# A nanobody against a Eubacteriales stress responsive A/B barrel domain protein

The starting design is a 120-residue nanobody (VHH) whose three CDR loops sit against a largely helical surface of its target, a stress responsive A/B barrel domain protein from Eubacteriales.

Target sequence: MVKHIVCYKFKDNSRENLDRATAALLSMRFNVPQVLSVEAGADFVGSARSYDLALAVTLKSREDLEEYQKNEFHCKEVKPVMHELTEKSVSVDFEFDQA

Starting design: QVQLQESGGGLVQAGGSLRLSCAASGSTEFIVQRGWYRQAPGKEREQVAGIFNKKYRKYADSVKGRFTISRDNDTVYLQMNSLKPEDTAVYYCAAYRFDPGYIYKLYEYWGQGTQVTVSS

Here is the predicted structure of the unmutated complex.
């Protein structure tokens, strides 16, 4: 299985903007076939190295990660919201064994 | 809490049309998606159509061009045209909601189901 992790730094991390981003990210659970699970949440620590919002996506394989990246809903309905609201992001993609 | 009430199912001849309705009540803020699913006897429940926000609509390949999902305020519709015997199933509406105080938690809500039977 594959885990796709993204941490976002927002231009303006107001509750309204965090909620807008979270709604868009969580909606991928129902609109992107390759997504087995999606989690998102706002940071509550706020340290010097903290970002504002984290995303965790679980997919079946590296191939499904590639299809996820190309997916029309992800590209047209999610990425534009994240690009509007965030100034930068970092990501890690790793394989893991469920069993 | 969200309550979903389905209506519009019934018996129809092949080639006919039906319009399903799903009224949502309760805490309808922060619904991220509404959709229609169906389950035929002995088969797994499958998504038929989904509507995300105001713009995005999604359909199963088996119903593209025949079914149309739409929304008017808190009511979601499924217009089913050119019905086939293969479309016979219990149709369920669903709503998926997050609570702003629980950003990491999605809630799913389902209607009771409405039977659609397409005779040949």
């Amino acid at each position: 299985m594959v885990k796709h992790i993204v941490c976002y730094k927002f231009k303006d991390n107001s509750r309204e903007n965090l909620d807008r981003a979270t709604a868009a990210l969580l909606s991928m659970r129902f609109n992107v076939p390759q997504v087995l699970s999606v989690e998102a949440g706002a940071d509550f620590v706020g340290s010097a190295r903290s970002y504002d919002l984290a995303l965790a996506v679980t997919l079946k394989s590296r191939e499904d990660l590639e299809e996820y990246q190309k997916n029309e809903f992800h590209c047209k309905e999610v990425k534009p919201v994240m690009h509007e609201l965030t100034e930068k992001s970092v990501s890690v993609d790793f394989e893991f064994d469920q069993a | 809490q969200v309550q979903l009430q389905e209506s519009g199912g019934g018996l129809v001849q092949a080639g006919g049309s039906l319009r399903l309705s799903c009224a949502a009540s309760g805490s309808t803020e922060f619904i991220v998606q509404r959709g229609w699913y169906r389950q035929a006897p002995g088969k797994e429940r499958e998504q038929v159509a989904g509507i995300f926000n105001k713009k995005y609509r999604k359909y199963a390949d088996s119903v593209k061009g025949r079914f149309t999902i739409s929304r008017d305020n808190d009511t979601v519709y499924l217009q089913m045209n050119s019905l086939k015997p293969e479309d016979t199933a219990v149709y369920y509406c669903a709503a998926y909601r997050f609570d702003p105080g629980y950003i990491y938690k999605l809630y799913e809500y389902w209607g009771q189901g409405t039977q659609v039977t397409v005779s040949s």

Numbering is sequential along each chain and follows no antibody scheme. The binder's Gln33, Tyr96 and Leu106 gather around target Phe30, with Gln33 also hydrogen bonding to target Asn31. Binder Val32 rests on target Ala23, Phe98 lies along target Asp19, Ala23 and Leu26, and Leu106 shares that leucine. In CDR2, Phe52 and Tyr56 lean on target Phe73 and Glu77, while Lys58 hydrogen bonds to the backbone of target Phe30. All structures and effects on binding here are computational judgments, not measurements.

Each trial makes substitutions in the parent, the best design up to that point.

Trial 1. Tyr56Glu/Leu106Trp is predicted to destabilize the complex. In the parent, binder Tyr56 lies against target Phe73 and Glu77, and Leu106 against target Leu26 and Phe30. The variant cannot be placed reliably, so its contacts are unknown. A glutamate may be repelled by target Glu77, or a tryptophan may be too bulky for the leucine's space.

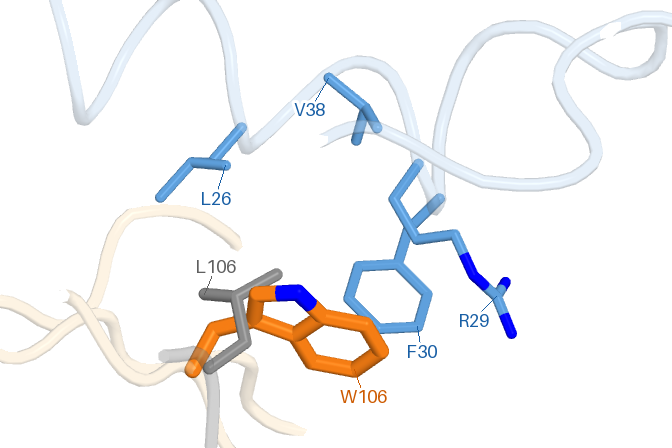
Leu106Trp beside target Leu26, Arg29 and Phe30, with the old side chain gray, the new one orange and target residues blue. These views use one predicted model apiece and draw its polar contacts as dashes; the text goes by what most predictions agree on, which may be fewer bonds.

Trial 2. Tyr102Asp/Ile103Tyr is predicted to stabilize the complex, and the variant becomes the parent. Binder Ile103 only grazes the target, whereas Tyr103 packs against target Glu39, on a strand, and hydrogen bonds to it. Neither residue at CDR3 position 102 holds a steady contact, and binder Tyr56 gains one with target Asn31. A hydroxyl-bearing ring suits a glutamate and may explain the gain, though the substitutions are not tested separately.

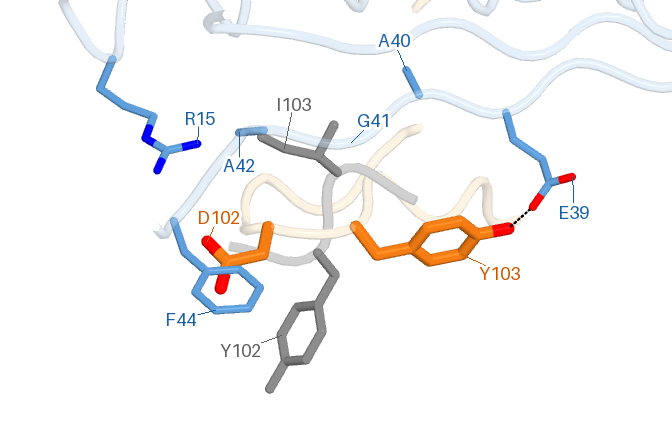
Ile103Tyr and Tyr102Asp near target Glu39, Ala42 and Phe44, with the old binder laid onto the new pose.

Trial 3. Val32Gly/Phe98Lys/Tyr104Lys is predicted to destabilize the complex severely, and no dependable pose emerges. The parent's Val32 and Phe98 cover the helix around target Ala23. Its Tyr104 hydrogen bonds to target Arg15 and Asp19, lies against Thr22, Ala40 and Gly41, and pairs with the Ala40 backbone. A glycine and two charged chains probably replace this packing poorly.

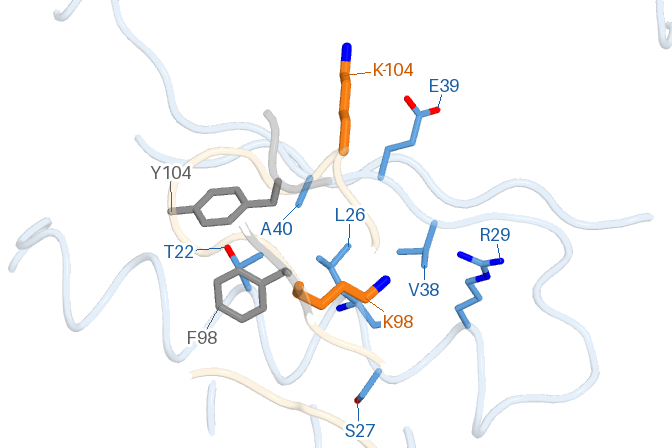
Phe98Lys and Tyr104Lys near target Thr22, Leu26 and Ala40, with the variant laid onto the parent's pose.

Trial 4. With Phe30Tyr/Lys54Ser/Lys58Asn, the complex is predicted to be more stable, and all three substitutions carry forward. The binder's Tyr30 keeps the old ring's packing against target Asp19 and adds a hydrogen bond to it. In CDR2, Asn58 preserves the bond to the target Phe30 backbone, and position 54 remains without a steady partner. Binder Glu108 gains a salt bridge with target Arg29, while Tyr56 leaves target Asn31. The added polar contacts plausibly account for the improvement.

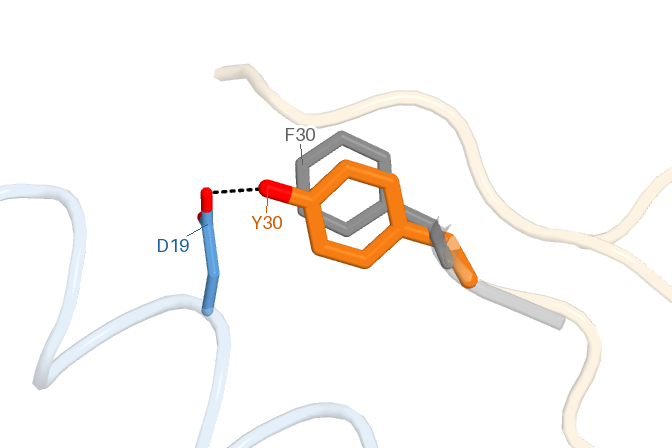
The binder's Phe30Tyr beside target Asp19.

Trial 5. Tyr30Arg is predicted to stabilize the complex and gives the next parent. Binder Arg30 still touches target Asp19 but lacks the tyrosine's hydrogen bond. Elsewhere, binder Val32 reaches target Leu26, Asn58 hydrogen bonds to target Asn31, and Asp102 meets target Phe44. A positive charge beside the aspartate probably helps, although no salt bridge appears in this model.

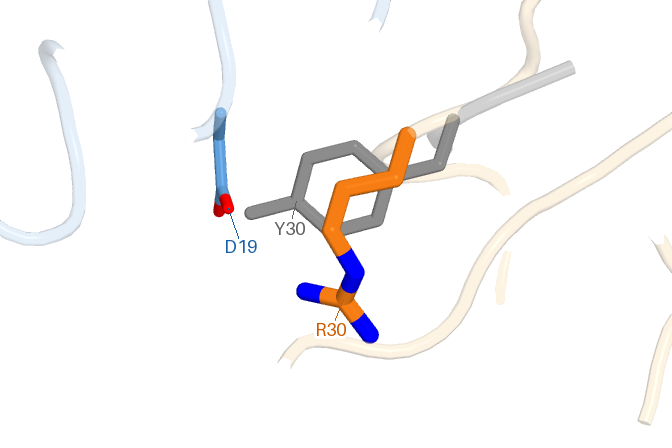
Tyr30Arg beside target Asp19.

Trial 6. For Phe98Tyr/Tyr103Lys/Tyr104Phe, the prediction is a much less stable complex. Binder Tyr98 gains a hydrogen bond to target Asp19 but loses target Leu26, and Lys103 gives up target Glu39 despite the complementary charge. Binder Phe104 lacks the parent's backbone bond to target Ala40 and its contact with target Leu53, and Val32 comes off the helix. These losses appear to outweigh the new contacts.

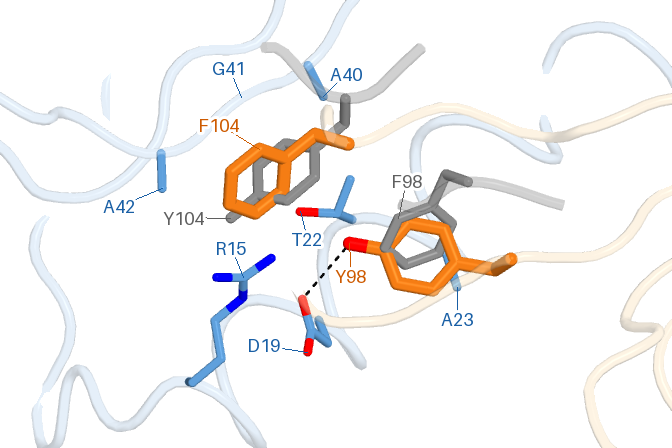
Tyr104Phe and Phe98Tyr among target Arg15, Asp19, Thr22 and Ala23.

Trial 7. Lys55Gly/Phe98Leu is predicted to destabilize the complex greatly. The parent's Lys55 only brushes target Glu77, while its Phe98 spans target Asp19, Thr22, Ala23 and Leu26. Glycine may loosen CDR2, and leucine offers less surface than a ring, but the variant has no trustworthy pose and neither substitution can be singled out.

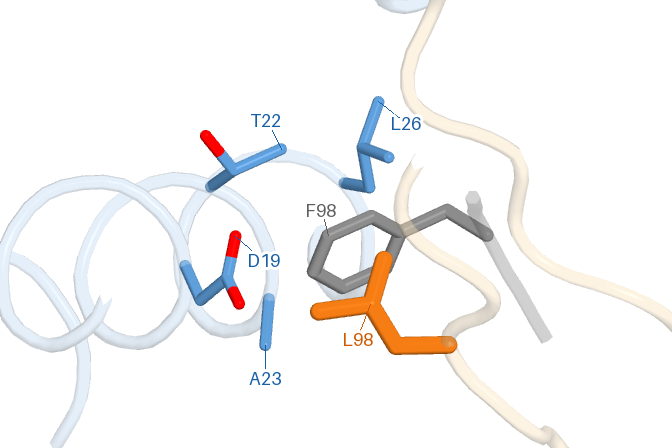
Phe98Leu beside target Asp19, Thr22, Ala23 and Leu26.

Trial 8. Val32Pro/Tyr56Lys/Gly101Tyr brings a large predicted destabilization and leaves the binder's placement uncertain. In the parent, Val32 nestles among target Ala23, Leu26, Ser27 and Phe30, Tyr56 covers target Phe73 and Glu77, and Gly101 skims target Ala42. Introducing proline and replacing glycine both restrict the backbone, so altered loop shapes could contribute alongside the loss of the CDR2 ring.

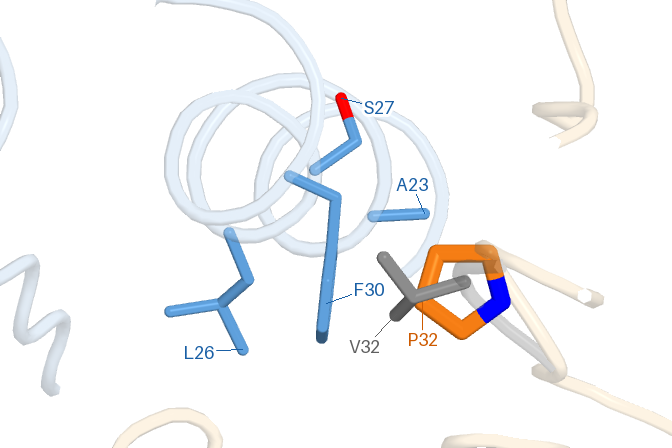
Val32Pro among target Ala23, Leu26, Ser27 and Phe30, with the variant laid onto the parent's pose.

Trial 9. Tyr103Phe is predicted to destabilize the complex. Without its hydroxyl, the ring trades target Glu39 for Gly41. Its neighbors lose their backbone hydrogen bonds, binder Asp102 with target Ala42 and binder Tyr104 with target Ala40, and Asp102 also leaves target Phe44. Because the substitution comes alone, it suggests that the hydroxyl helps hold this stretch of CDR3 against the target strand.

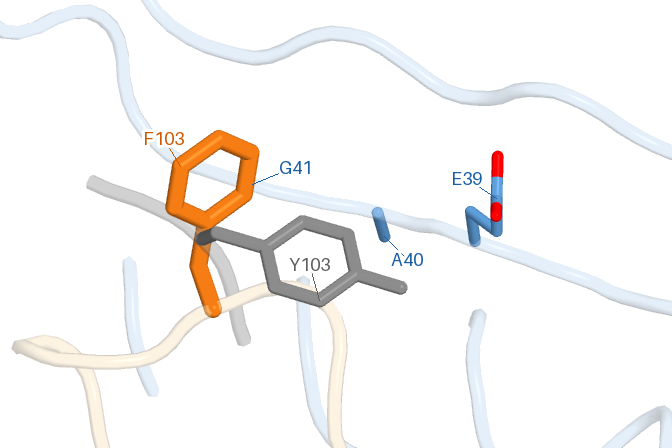
Tyr103Phe beside target Glu39, Ala40 and Gly41.

Trial 10. With Tyr56Ala/Asp102Ser/Leu106Ile, predicted stability falls sharply, and the binder finds no reliable position. Alanine removes the ring that meets target Phe73 and Glu77. Serine replaces a residue that pairs with target Ala42 and touches Phe44. Isoleucine branches nearer the backbone than leucine and may fit target Leu26 and Phe30 less well. Any of these could contribute.

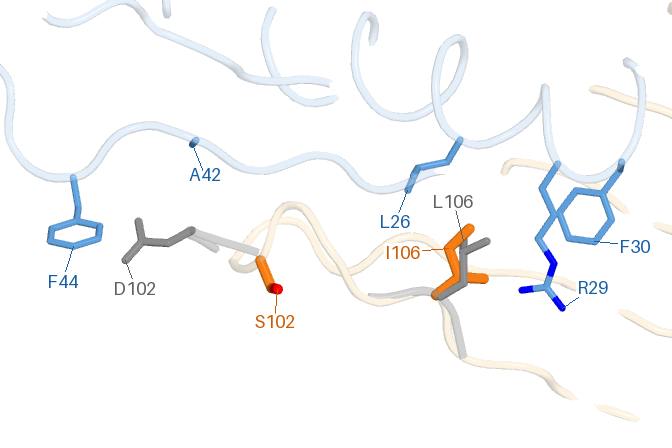
Leu106Ile and Asp102Ser near target Leu26, Phe30, Ala42 and Phe44, with the variant laid onto the parent's pose.

Trial 11. Tyr96Trp/Leu106Phe is predicted to destabilize the complex strongly. Both larger side chains keep their partners, Trp96 on target Phe30 and Phe106 on target Leu26 and Phe30. However, binder Val32 loses target Ala23, Leu26 and Ser27, and gains such as a hydrogen bond from Tyr104 to target Asp19 do not compensate. Extra bulk in this cluster may pry CDR1 away from the helix.

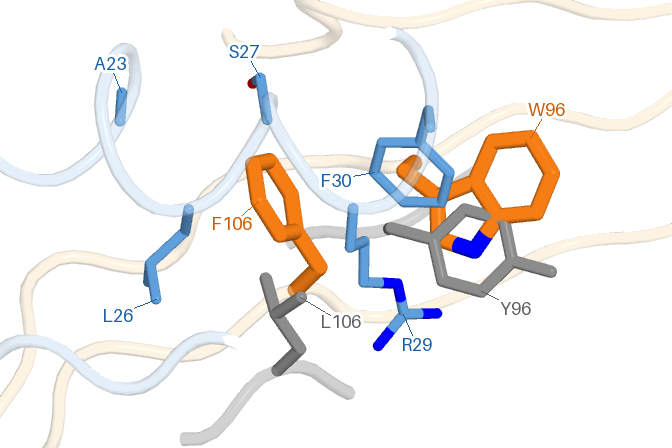
Leu106Phe and Tyr96Trp near target Ala23, Leu26, Ser27 and Phe30.

Trial 12. Tyr96Gln/Asp102Glu/Tyr104Phe yields a complex predicted to be far less stable, with no well-defined pose. Glutamine removes an aromatic partner of target Phe30, and glutamate lengthens the side chain beside target Phe44. Phenylalanine strips the hydroxyl from a ring lodged among target Thr22, Ala40 and Leu53. The helix and strand contacts may both suffer.

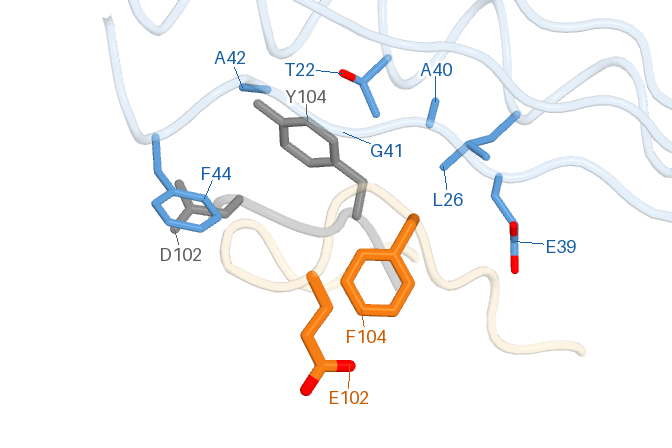
Tyr104Phe and Asp102Glu near target Thr22, Ala40, Ala42 and Phe44.

Trial 13. Tyr56Arg/Phe98Glu is predicted to destabilize the complex heavily. The parent's Tyr56 rests on target Phe73 and Glu77, and its Phe98 on the helix from target Asp19 to Leu26. The variant's contacts cannot be assigned with confidence, but a carboxylate would probably be unwelcome between an aspartate and nonpolar side chains, and arginine may not reproduce the tyrosine's packing.

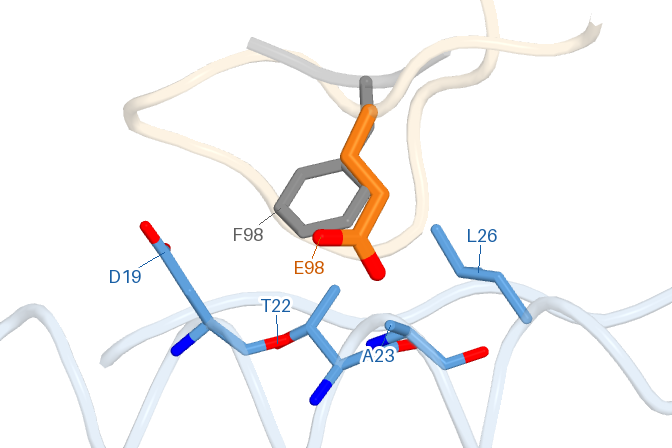
Phe98Glu beside target Asp19, Thr22, Ala23 and Leu26, with the variant laid onto the parent's pose.

Trial 14. For Phe52Gln/Tyr103Arg/Tyr104Phe, a large destabilization is predicted. Binder Gln52 keeps target Phe73 but loses Ser27, and Arg103 finds no lasting partner. Binder Phe104 retains only target Ala40 and Gly41, and the backbone bonds to target Ala40 and Ala42 disappear. CDR3 seems to lose its hold on the strand, and again a positive residue fails to take over the contact with target Glu39.

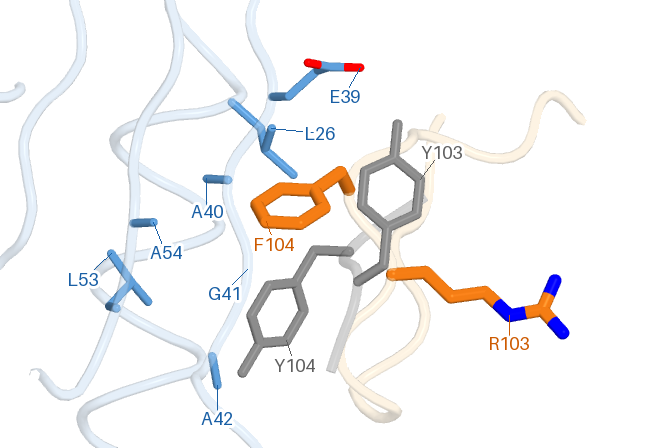
Tyr104Phe and Tyr103Arg near target Glu39, Ala40, Gly41 and Leu53.

Trial 15. Phe52Tyr/Asn53Ile/Tyr96Trp is predicted to leave stability about unchanged, so the parent stays. The pose shifts, with binder Tyr52 on target Phe73 and Glu77, Ile53 against target Arg20, Ala23 and Ala24, and Trp96 still on target Phe30. CDR2 gains hydrogen bonds to target Glu72 and Glu77. Meanwhile binder Val32 loses target Leu26 and Ser27, and Gln33 loses target Phe30, so the CDR1 losses may cancel the CDR2 gains.

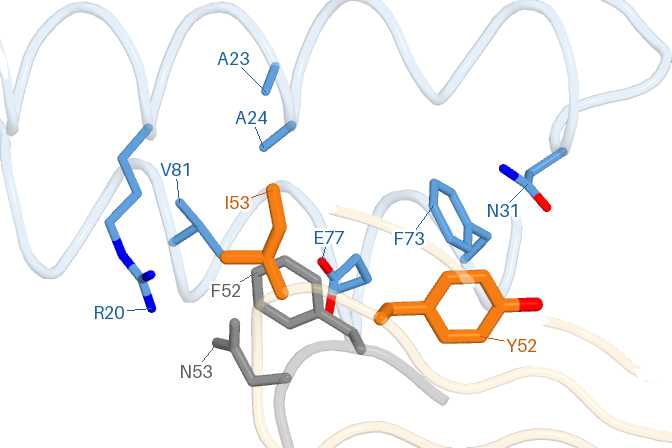
Phe52Tyr and Asn53Ile near target Arg20, Ala24, Phe73 and Glu77, with the old binder laid onto the new pose.

Trial 16. Gln33Arg/Tyr103Gln/Leu106Ile is predicted to destabilize the complex severely, leaving the pose unresolved. The parent's Gln33 and Leu106 both touch target Phe30, with Gln33 also bonding to target Asn31, and its Tyr103 lies on target Glu39. Reshaping the cluster around target Phe30 while removing the ring from the strand probably disturbs both areas.

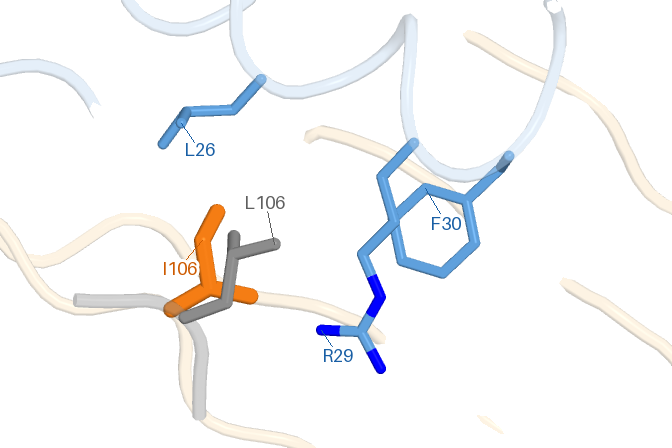
Leu106Ile beside target Leu26, Arg29 and Phe30, with the variant laid onto the parent's pose.

Trial 17. Tyr56His/Asp102Tyr lowers the predicted stability of the complex. Binder His56 keeps target Phe73 but exchanges Glu77 for Asn31. Binder Tyr102 still touches target Phe44, yet the backbone bond to target Ala42 is gone, and Tyr104 loses target Leu53. Poorer seating along the strand is a plausible cause, though the smaller CDR2 ring may also matter.

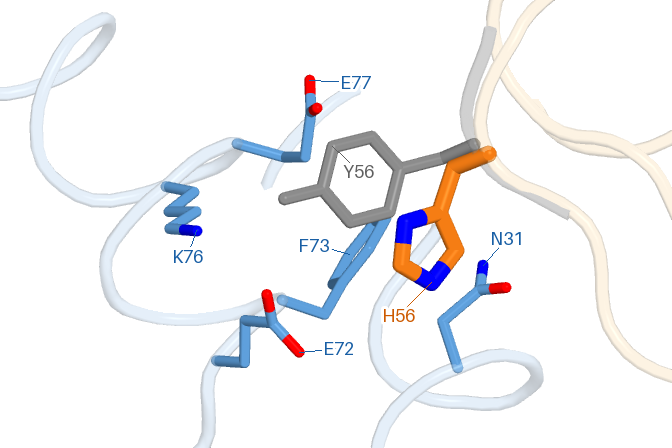
Tyr56His among target Asn31, Glu72, Phe73 and Glu77.

Trial 18. Phe52Leu/Asp102Tyr/Leu106Phe is predicted to destabilize the complex greatly, and no credible pose results. Leucine replaces a ring that bridges target Ser27 and Phe73. The other substitutions add bulk beside target Phe44 and beside target Leu26 and Phe30. Both of these have appeared in unfavorable combinations already, but their individual effects remain unknown.

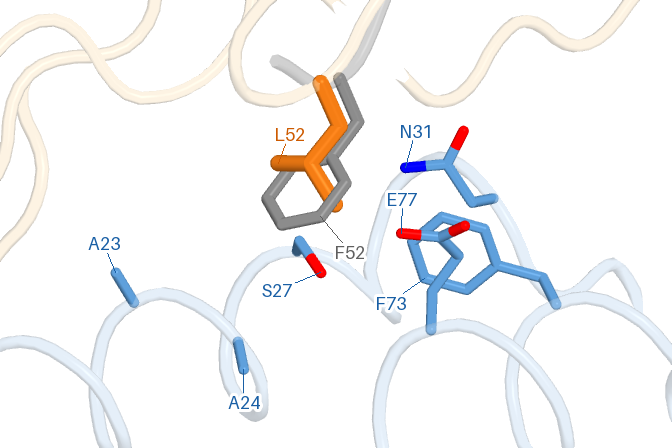
Phe52Leu among target Ala23, Ser27, Phe73 and Glu77.

Trial 19. Arg34Met/Phe98Leu/Tyr107Glu is predicted to stabilize the complex, and all three substitutions are kept. Binder Leu98 touches only target Asp19, and positions 34 and 107 have no steady target contact before or after. Binder Phe52 gains target Ala23 and Glu77, and Tyr56 hydrogen bonds to target Glu72, while Val32 loses target Leu26 and Ser27 and Asp102 loses target Phe44. These exchanges do not clearly explain the gain. The contrast with trial 7 shows that a variant carrying Phe98Leu can go either way, depending on what accompanies it.

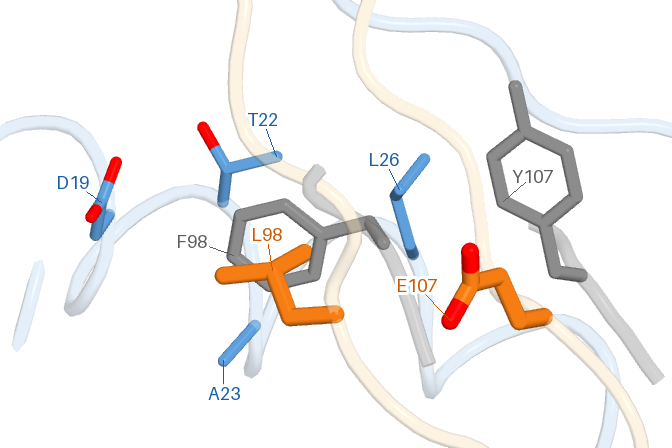
Phe98Leu and Tyr107Glu shown with target Asp19, Thr22, Ala23 and Leu26.

The trial 19 variant is the best design overall, with a confidently modelled interface and a complex predicted to be far more stable than the starting one. It differs from the start by Phe30Arg/Arg34Met/Lys54Ser/Lys58Asn/Phe98Leu/Tyr102Asp/Ile103Tyr/Tyr107Glu.

Final design: QVQLQESGGGLVQAGGSLRLSCAASGSTERIVQMGWYRQAPGKEREQVAGIFNSKYRNYADSVKGRFTISRDNDTVYLQMNSLKPEDTAVYYCAAYRLDPGDYYKLEEYWGQGTQVTVSS

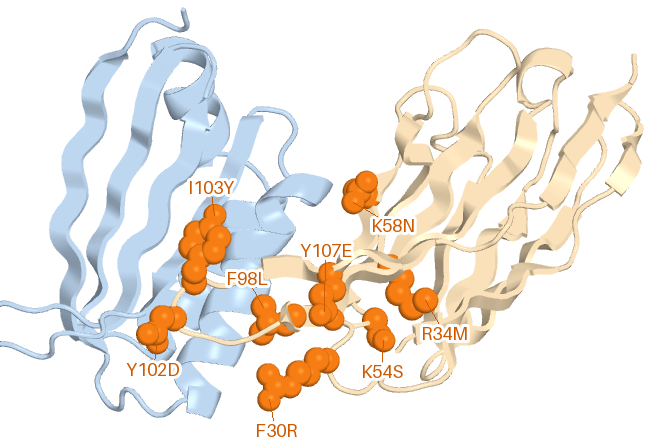
The whole final complex, with the target pale blue, the binder pale orange and side chains that differ from the start as orange spheres.

The predictions favor a binder whose CDR3 runs along the target strand, with the backbones of Asp102 and Tyr104 bonded to target Ala42 and Ala40. Binder position 103 prefers tyrosine against target Glu39, and even phenylalanine falls short. Binder Tyr104 combines packing with hydrogen bonds to target Arg15 and Asp19. On the helices, the favored binder places the modest aliphatic side chains of Val32 and Leu106 against target Ala23 and Leu26, and surrounds target Phe30 and Asn31 with the Tyr96 ring and the amides of Gln33 and Asn58. Its aromatic Phe52 and Tyr56 cover target Phe73 and Glu77.

Complementary charges complete the modelled interface: binder Arg30, Lys55, Asp102 and Glu108 pair with target Asp19, Glu77, Arg15 and Arg29, respectively. Of these, only Arg30 is supported by a single substitution. The predictions disfavor replacing binder Tyr56, Tyr104 or Leu106, putting a charge at position 98, or putting glycine or proline at position 32, although these cautions all rest on combined substitutions.